# Side-chain swaps in a nanobody against a protein-tyrosine-phosphatase

The target, a protein-tyrosine-phosphatase: MKRICFVCLGNICRSPMAEFVMKKLDTKHQLEVESRATSNWEHGNPIHKGTRAIFDKYAIPYDSKKRSQMITTKDLEDFDVIIGMDEQNVRDLLDLSAGHFDDKIALFREGGVPDPWYTGDFEETYTLVKTGCLDWLNKLGS

The starting nanobody (VHH), numbered sequentially along its chain: DVQLQESGGGLVQAGGSLRLSCAASGSISSIIVYGWWRQAPGKEREFVARIFFSGSTLLADSVKGRFTISIDSAENTLALQMNRLKPEDTAVYYCFALKYLFYWGQGTQVTVSS

Predicted complex (target, then binder):
């Protein structure tokens, strides 16, 4: 079973969306899916209301007790694949890795996923996240 | 997708120099970072160096001060200048590129004789 971790700046918008969308898409339960932040700005905060609205609208089960937590060096060691939601997330992950775990780090999709905390467009985020999770599920299942 | 081809490996005496090259082709316009890993016989792969497209670099402690990584964006080539080579640098050297996935070259052998 592969252990994957989605990572964004705050772990309240994009990476929790990817986590629970992927869990829904993974109908054979082949993956262990989690998410983390590159910063402690939202540490301990719940999933953003905009992301929760997407989960409700599209009937995506999620853990309402999930809270933002920052990725650690131990996480880089323990996960098989660590996926940054945008290029800056990938740069921050590579910095934390200091080369040691670089080969586990990936970008979610070409061009990344814009941060809806700034754009306000959670529907577009969902479209990109769903498409990207389907692509990742195919890559990881092969 | 991305194809990577290393060249420049070979046999060199301790204290000598080699320059490795890695030619990148395919869909390369959005590559975030290039780099080098190496694997000595009977050992785990280890990080050697990486360079962001912006020019920011990181080198492993074991090669810092001896190796230099650079990129020619016009020629889409990555280079690793290896100076003051030691027998411990003997390994297969792999070029890598990160776009949204890691892409690897096939490797080039570097052998440093004492």

All structures and outcomes here come from computational prediction, and none was measured in an assay.

## R50→M

R50→M was evaluated for its effect on binding, and the predicted call was strongly unfavorable. In the starting design, our first template, this CDR2 arginine lay against target L94, hydrogen-bonded to its backbone and formed a salt bridge with target D102. Methionine can make neither polar interaction, which probably explains why the variant could not be placed reliably.

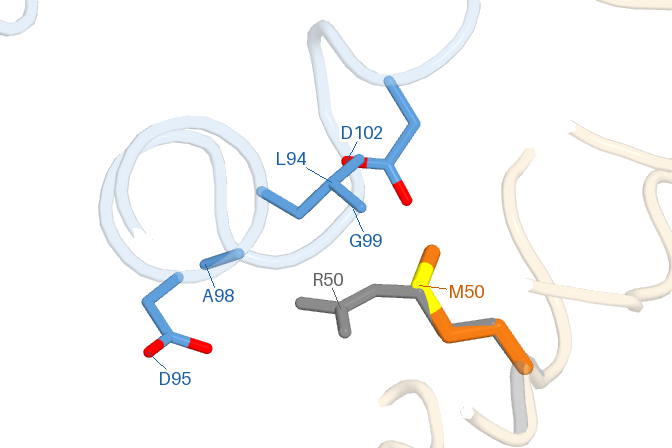
R50→M laid onto the template's pose near target L94, D95 and D102, with the old side chain gray, the new one orange and target residues blue. Each close-up shows one of several predicted models, with close polar atoms joined by dashes; the text follows the consensus of the predictions, so the two can differ.

## F52→E

F52→E, placed in the template, seemed inconsequential for predicted binding. The CDR2 phenylalanine had rested on R91 and L94 of a target helix. Glutamate formed a salt bridge with R91 but sat near the like-charged D95, so gains and losses may have cancelled. Binder Y100 also picked up contact with target E110. The template stayed.

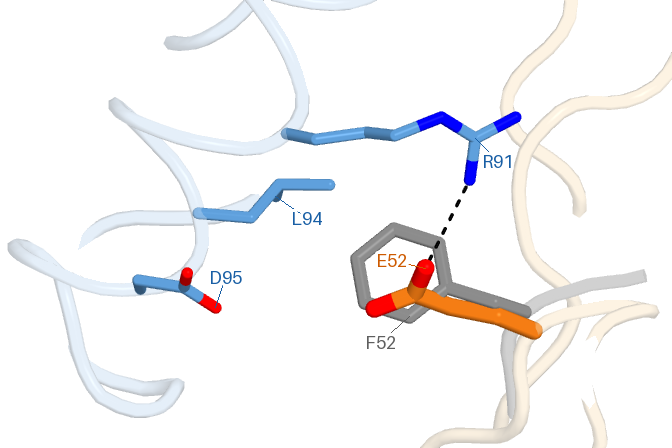
F52→E beside target R91, L94 and D95.

## R50→Q and L98→F

The prediction for R50→Q with L98→F was strongly unfavorable, and no trustworthy complex emerged. Glutamine lacks the charge that paired binder R50 with target D102. In CDR3, L98 had only grazed target V90, L94, I105 and A106, and a ring might not fit there. Either swap could have been responsible.

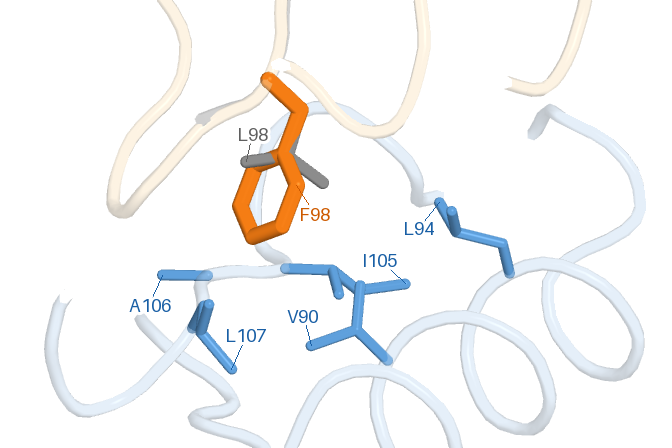
L98→F laid onto the template's pose among target V90, L94, I105 and A106.

## L98→R

L98→R was assessed alone, and the computed verdict was strongly unfavorable. The leucine's light contacts gave way to an uncertain binding mode. My reading is that this largely nonpolar patch of the target accommodates a long, charged side chain poorly.

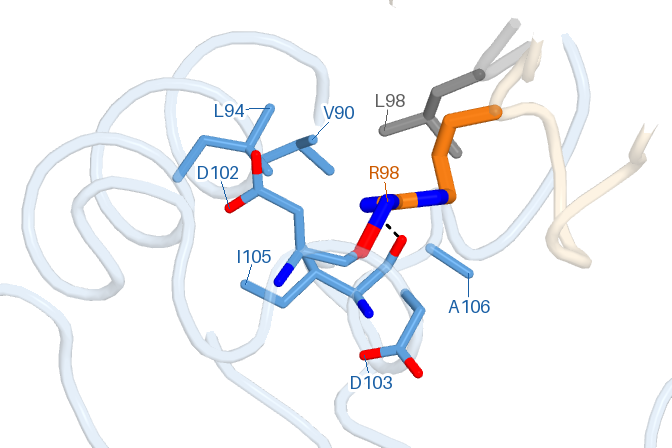
L98→R near target V90, L94, I105 and A106.

## F52→W and L58→W

Together, F52→W and L58→W appeared highly unfavorable to predicted binding. In CDR2, F52 had covered target R91 and L94, while L58 met A98 in a target loop. The tryptophans may have crowded the interface, but without a dependable model I could not blame either one.

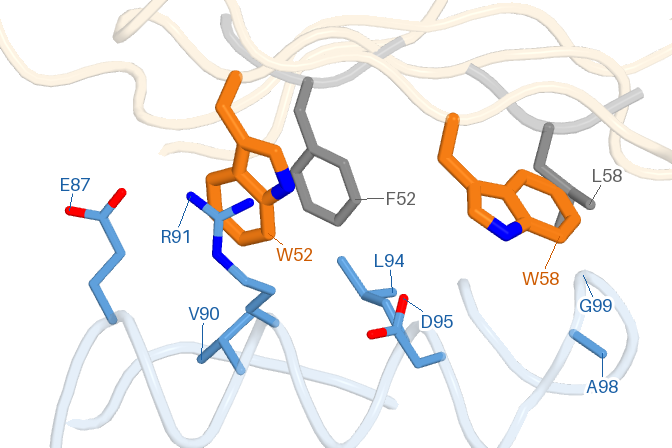
F52→W and L58→W facing target R91, L94 and A98.

## L58→N and F102→Y

For L58→N with F102→Y, the predicted effect was a large loss, again without a settled complex. Asparagine put a polar group where leucine had touched target A98. Tyrosine added a hydroxyl to the CDR3 ring lying against target D102 and D103. Their effects could not be separated.

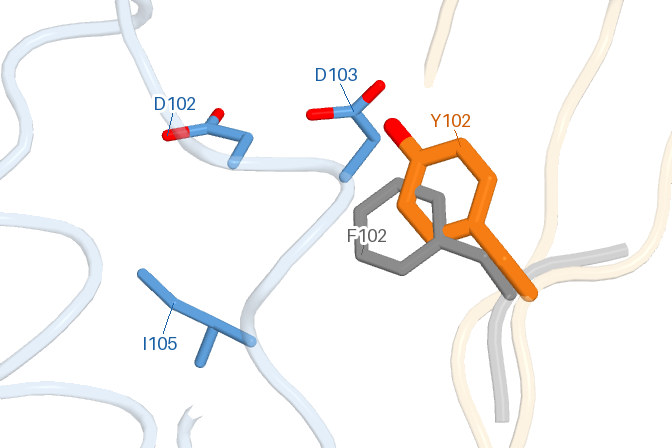
F102→Y beside target D102, D103 and I105.

## Y100→Q and F102→M

Y100→Q and F102→M were evaluated together, and the predicted call was strongly favorable. Like the tyrosine, CDR3 Q100 lay against L107 of a target strand and paired with it backbone to backbone, but it added hydrogen bonds to the main chain of target L107 and F108. Binder M102 kept contact with target D102, while both it and framework W104 lost target D103.

The added hydrogen bonds are a plausible source of the gain, though neither swap was tested alone. This variant became the template.

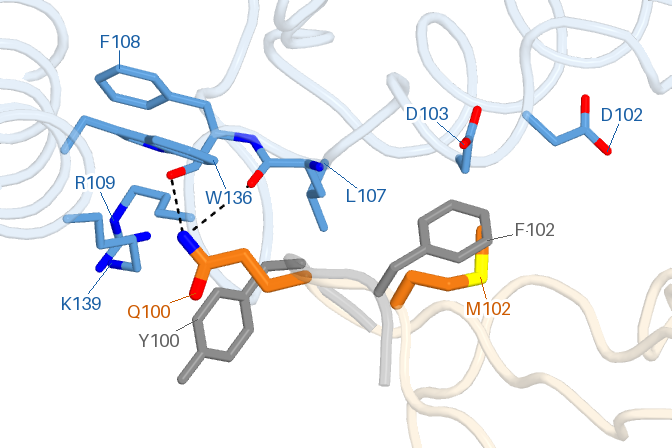
Y100→Q and F102→M with target D102, D103, L107 and F108.

## S54→D

S54→D, introduced into the new template, seemed unfavorable to predicted binding. The CDR2 serine had made no consistent contact. Aspartate formed a salt bridge with target R91, but binder Q100 stopped nestling against target L107. An exposed ion pair may have been too little compensation, and the swap was set aside.

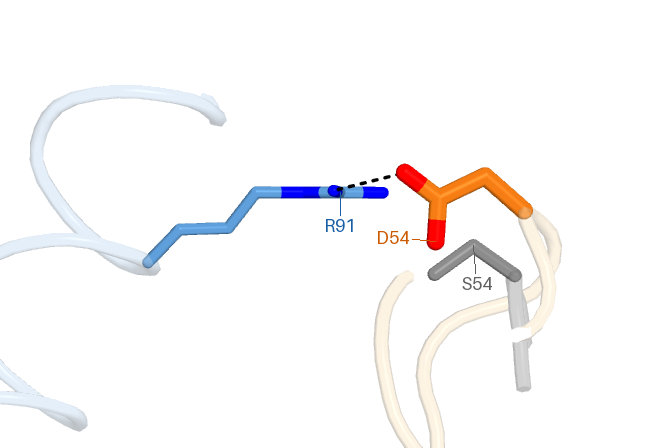
S54→D beside target R91.

## F53→N

The prediction for F53→N showed essentially no effect on binding. The CDR2 phenylalanine had no lasting contact, whereas asparagine hydrogen-bonded to target E87 and R91. Such bonds may only repay the cost of displacing water. The template was unchanged.

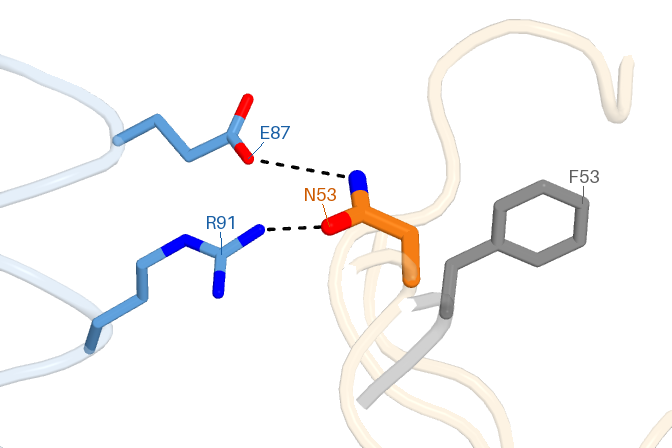
F53→N with target E87 and R91.

## F52→L, F53→N and S54→D

F52→L, F53→N and S54→D were assessed as a set, and the computed verdict was favorable. Binder L52 only brushed target L94, where phenylalanine had lain against both R91 and L94. Binder N53 again bonded to target E87 and R91, while D54, like the serine, had no stable partner.

Singly, F53→N had been neutral and S54→D unfavorable, so the smaller residue at 52 may have helped the loop settle, alone or in concert with them. All three were carried forward.

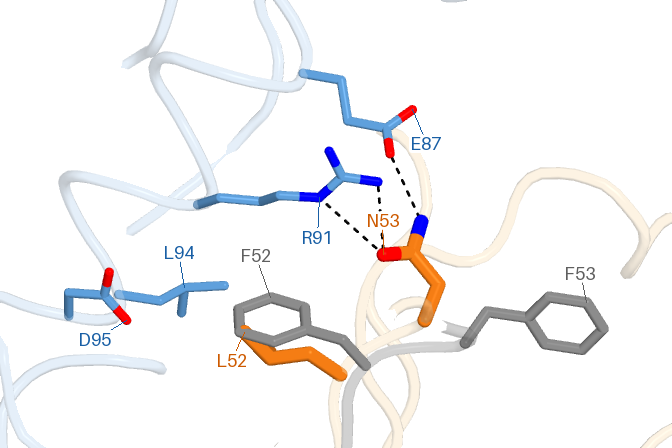
F52→L and F53→N along target E87, R91, L94 and D95.

## L98→F and L101→Y

In this template, L98→F with L101→Y appeared highly unfavorable to predicted binding and left the docking unresolved. Binder L101 had leaned on target W136 and K139, and L98 had skimmed the patch around target L94. Both CDR3 leucines became bulkier rings, so crowding at either site was plausible.

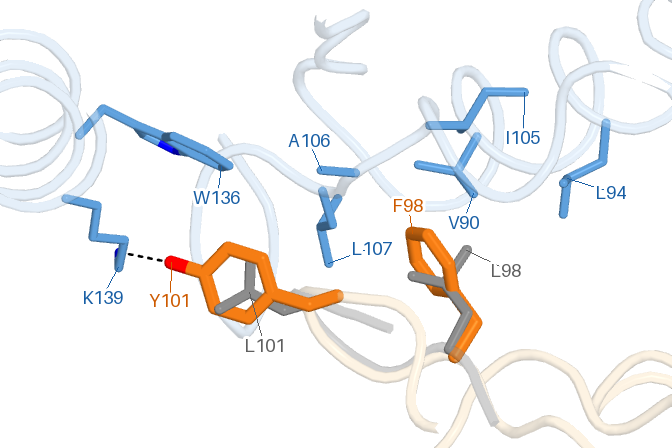
L98→F and L101→Y near target L94, I105, W136 and K139.

## I32→V, V33→L and N53→I

For I32→V, V33→L and N53→I, the predicted effect was a large loss. In CDR1, the shorter V32 kept target E87 but lost V90, and L33 met target L94 as valine had. Binder I53 gave up the hydrogen bonds to target E87 and R91.

Binder Q100 lost its packing with target L107 while gaining contact with W136 and a hydrogen bond to K139, and binder S30 bonded to target E110. These gains apparently did not cover the losses, though no single swap could be blamed.

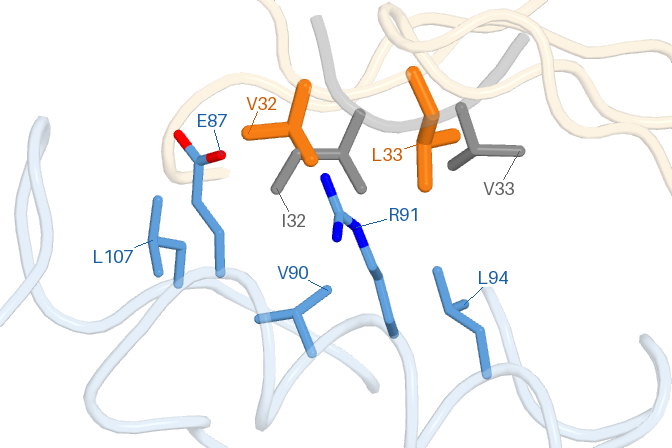
I32→V and V33→L facing target E87, V90 and L94.

## R50→Q, N53→K and M102→L

R50→Q, N53→K and M102→L were evaluated together, and the predicted call was strongly unfavorable, with no credible placement. Binder M102 had been only lightly touching target D102 and D103. Lysine put a positive charge where asparagine had bonded to target E87 and R91. I suspected mainly the loss of binder R50's salt bridge, since replacing that arginine alone had been so costly.

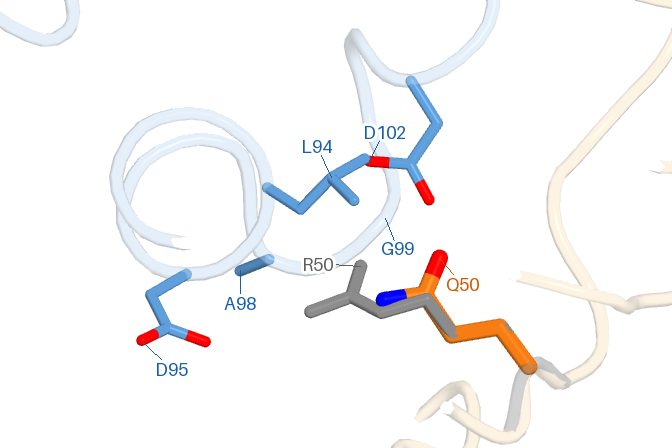
R50→Q laid onto the template's pose near target L94, D95 and D102.

## L52→Y

L52→Y seemed unfavorable to predicted binding. Where leucine had just reached target L94, tyrosine lay against R91 and L94 and hydrogen-bonded to D95, and binder I32 gained contact with target L107. These richer contacts did not explain the decline, and the template kept its leucine.

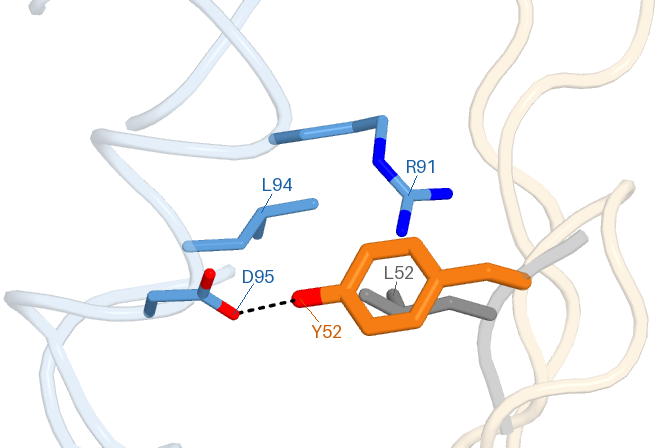
L52→Y against target R91, L94 and D95.

## V33→A

The prediction for V33→A was favorable. Alanine scarcely reached target L94, which the CDR1 valine had pressed against, but other contacts appeared: binder I32 with target L107, binder L98 with target L94, and binder M102 with target D102. Removing bulk presumably let the neighbors seat more closely. This variant became the template.

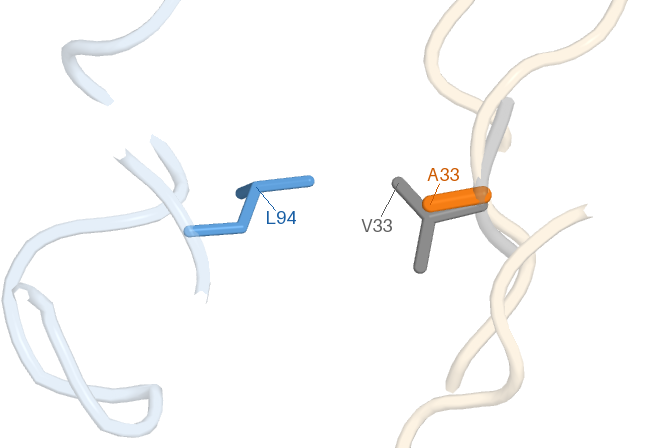
V33→A beside target L94.

## I32→P, N53→L and L58→V

I32→P, N53→L and L58→V were assessed together, and the computed verdict was strongly unfavorable, with the complex left uncertain. Proline could have distorted CDR1 where isoleucine spanned target E87, V90 and L107. Leucine could not reproduce binder N53's hydrogen bonds, and valine might have fallen short of target A98. Any of these could have contributed.

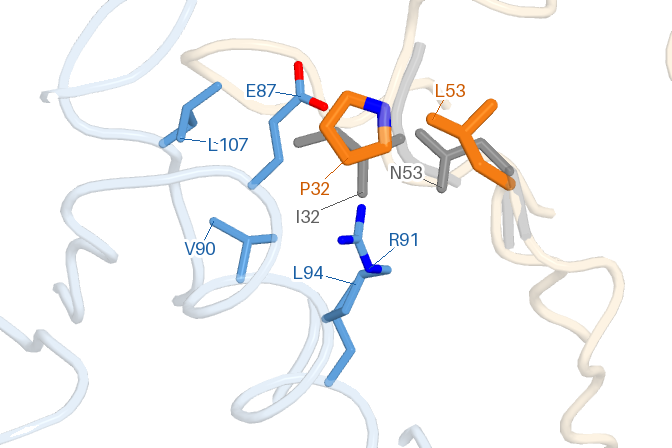
I32→P and N53→L near target E87, V90, R91 and L107.

## I32→A and M102→I

I32→A with M102→I appeared highly unfavorable to predicted binding. Binder A32 held none of isoleucine's contacts with target E87, V90 and L107, and binder I102 kept target D103 but lost D102. Binder N53 also lost its bond to target E87. Framework W37 reached target H100 and binder D54 paired with target R91, apparently to little avail. The lost CDR1 packing was a likely cause, though it was not isolated.

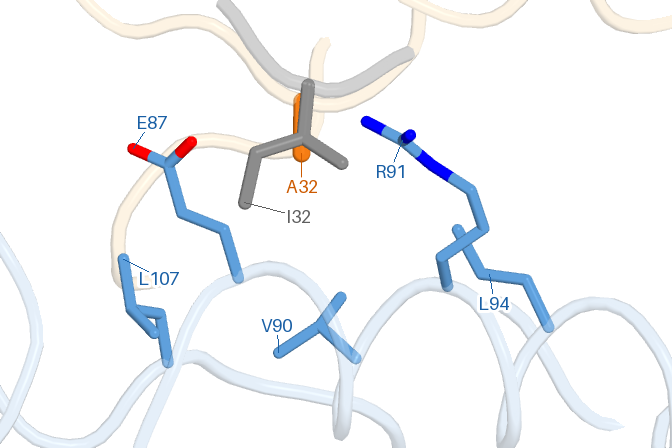
I32→A facing target E87, V90 and L107.

## The resulting design

The best design overall carried V33→A, F52→L, F53→N, S54→D, Y100→Q and F102→M. It had a confidently modelled interface and was predicted to bind far better than the start.

Its sequence: DVQLQESGGGLVQAGGSLRLSCAASGSISSIIAYGWWRQAPGKEREFVARILNDGSTLLADSVKGRFTISIDSAENTLALQMNRLKPEDTAVYYCFALKQLMYWGQGTQVTVSS

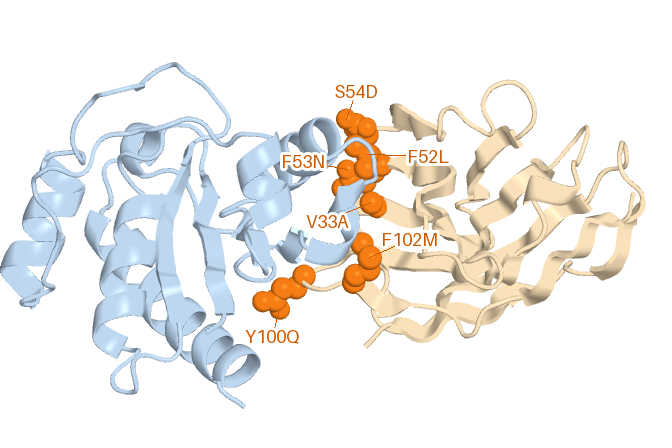
The whole final complex, with the target pale blue, the binder pale orange and side chains that differ from the start as orange spheres.

## What this target wants from a binder

The predictions favored arginine at binder position 50, which in the final model gripped target L94 and formed salt bridges with D95 and D102. They also favored Q100, introduced together with M102, bonding to the backbone of target L107 and F108. Binder R45 and K99 supplied further positive charge opposite target D103 and E110.

Around these polar contacts, the models preferred medium aliphatic side chains on the binder: I32 against target V90 and L107, L52 at R91, L58 at A98, L98 at L94, and L101 at W136 and K139. Framework W37 and F47 covered target D103 and G99. Binder position 33 did best with a small alanine, and N53 suited target E87 and R91, though it brought no gain alone.

The predictions argued against replacing binder R50, putting arginine at 98 or restoring a ring at 52 with tyrosine. Shortening I32 and adding rings at 58, 98 or 101 also fared poorly, though only tested in combinations. Extra contacts were an unreliable guide: a new salt bridge to target R91 never improved predicted binding, whereas trimming a side chain did when its neighbors drew closer to the target.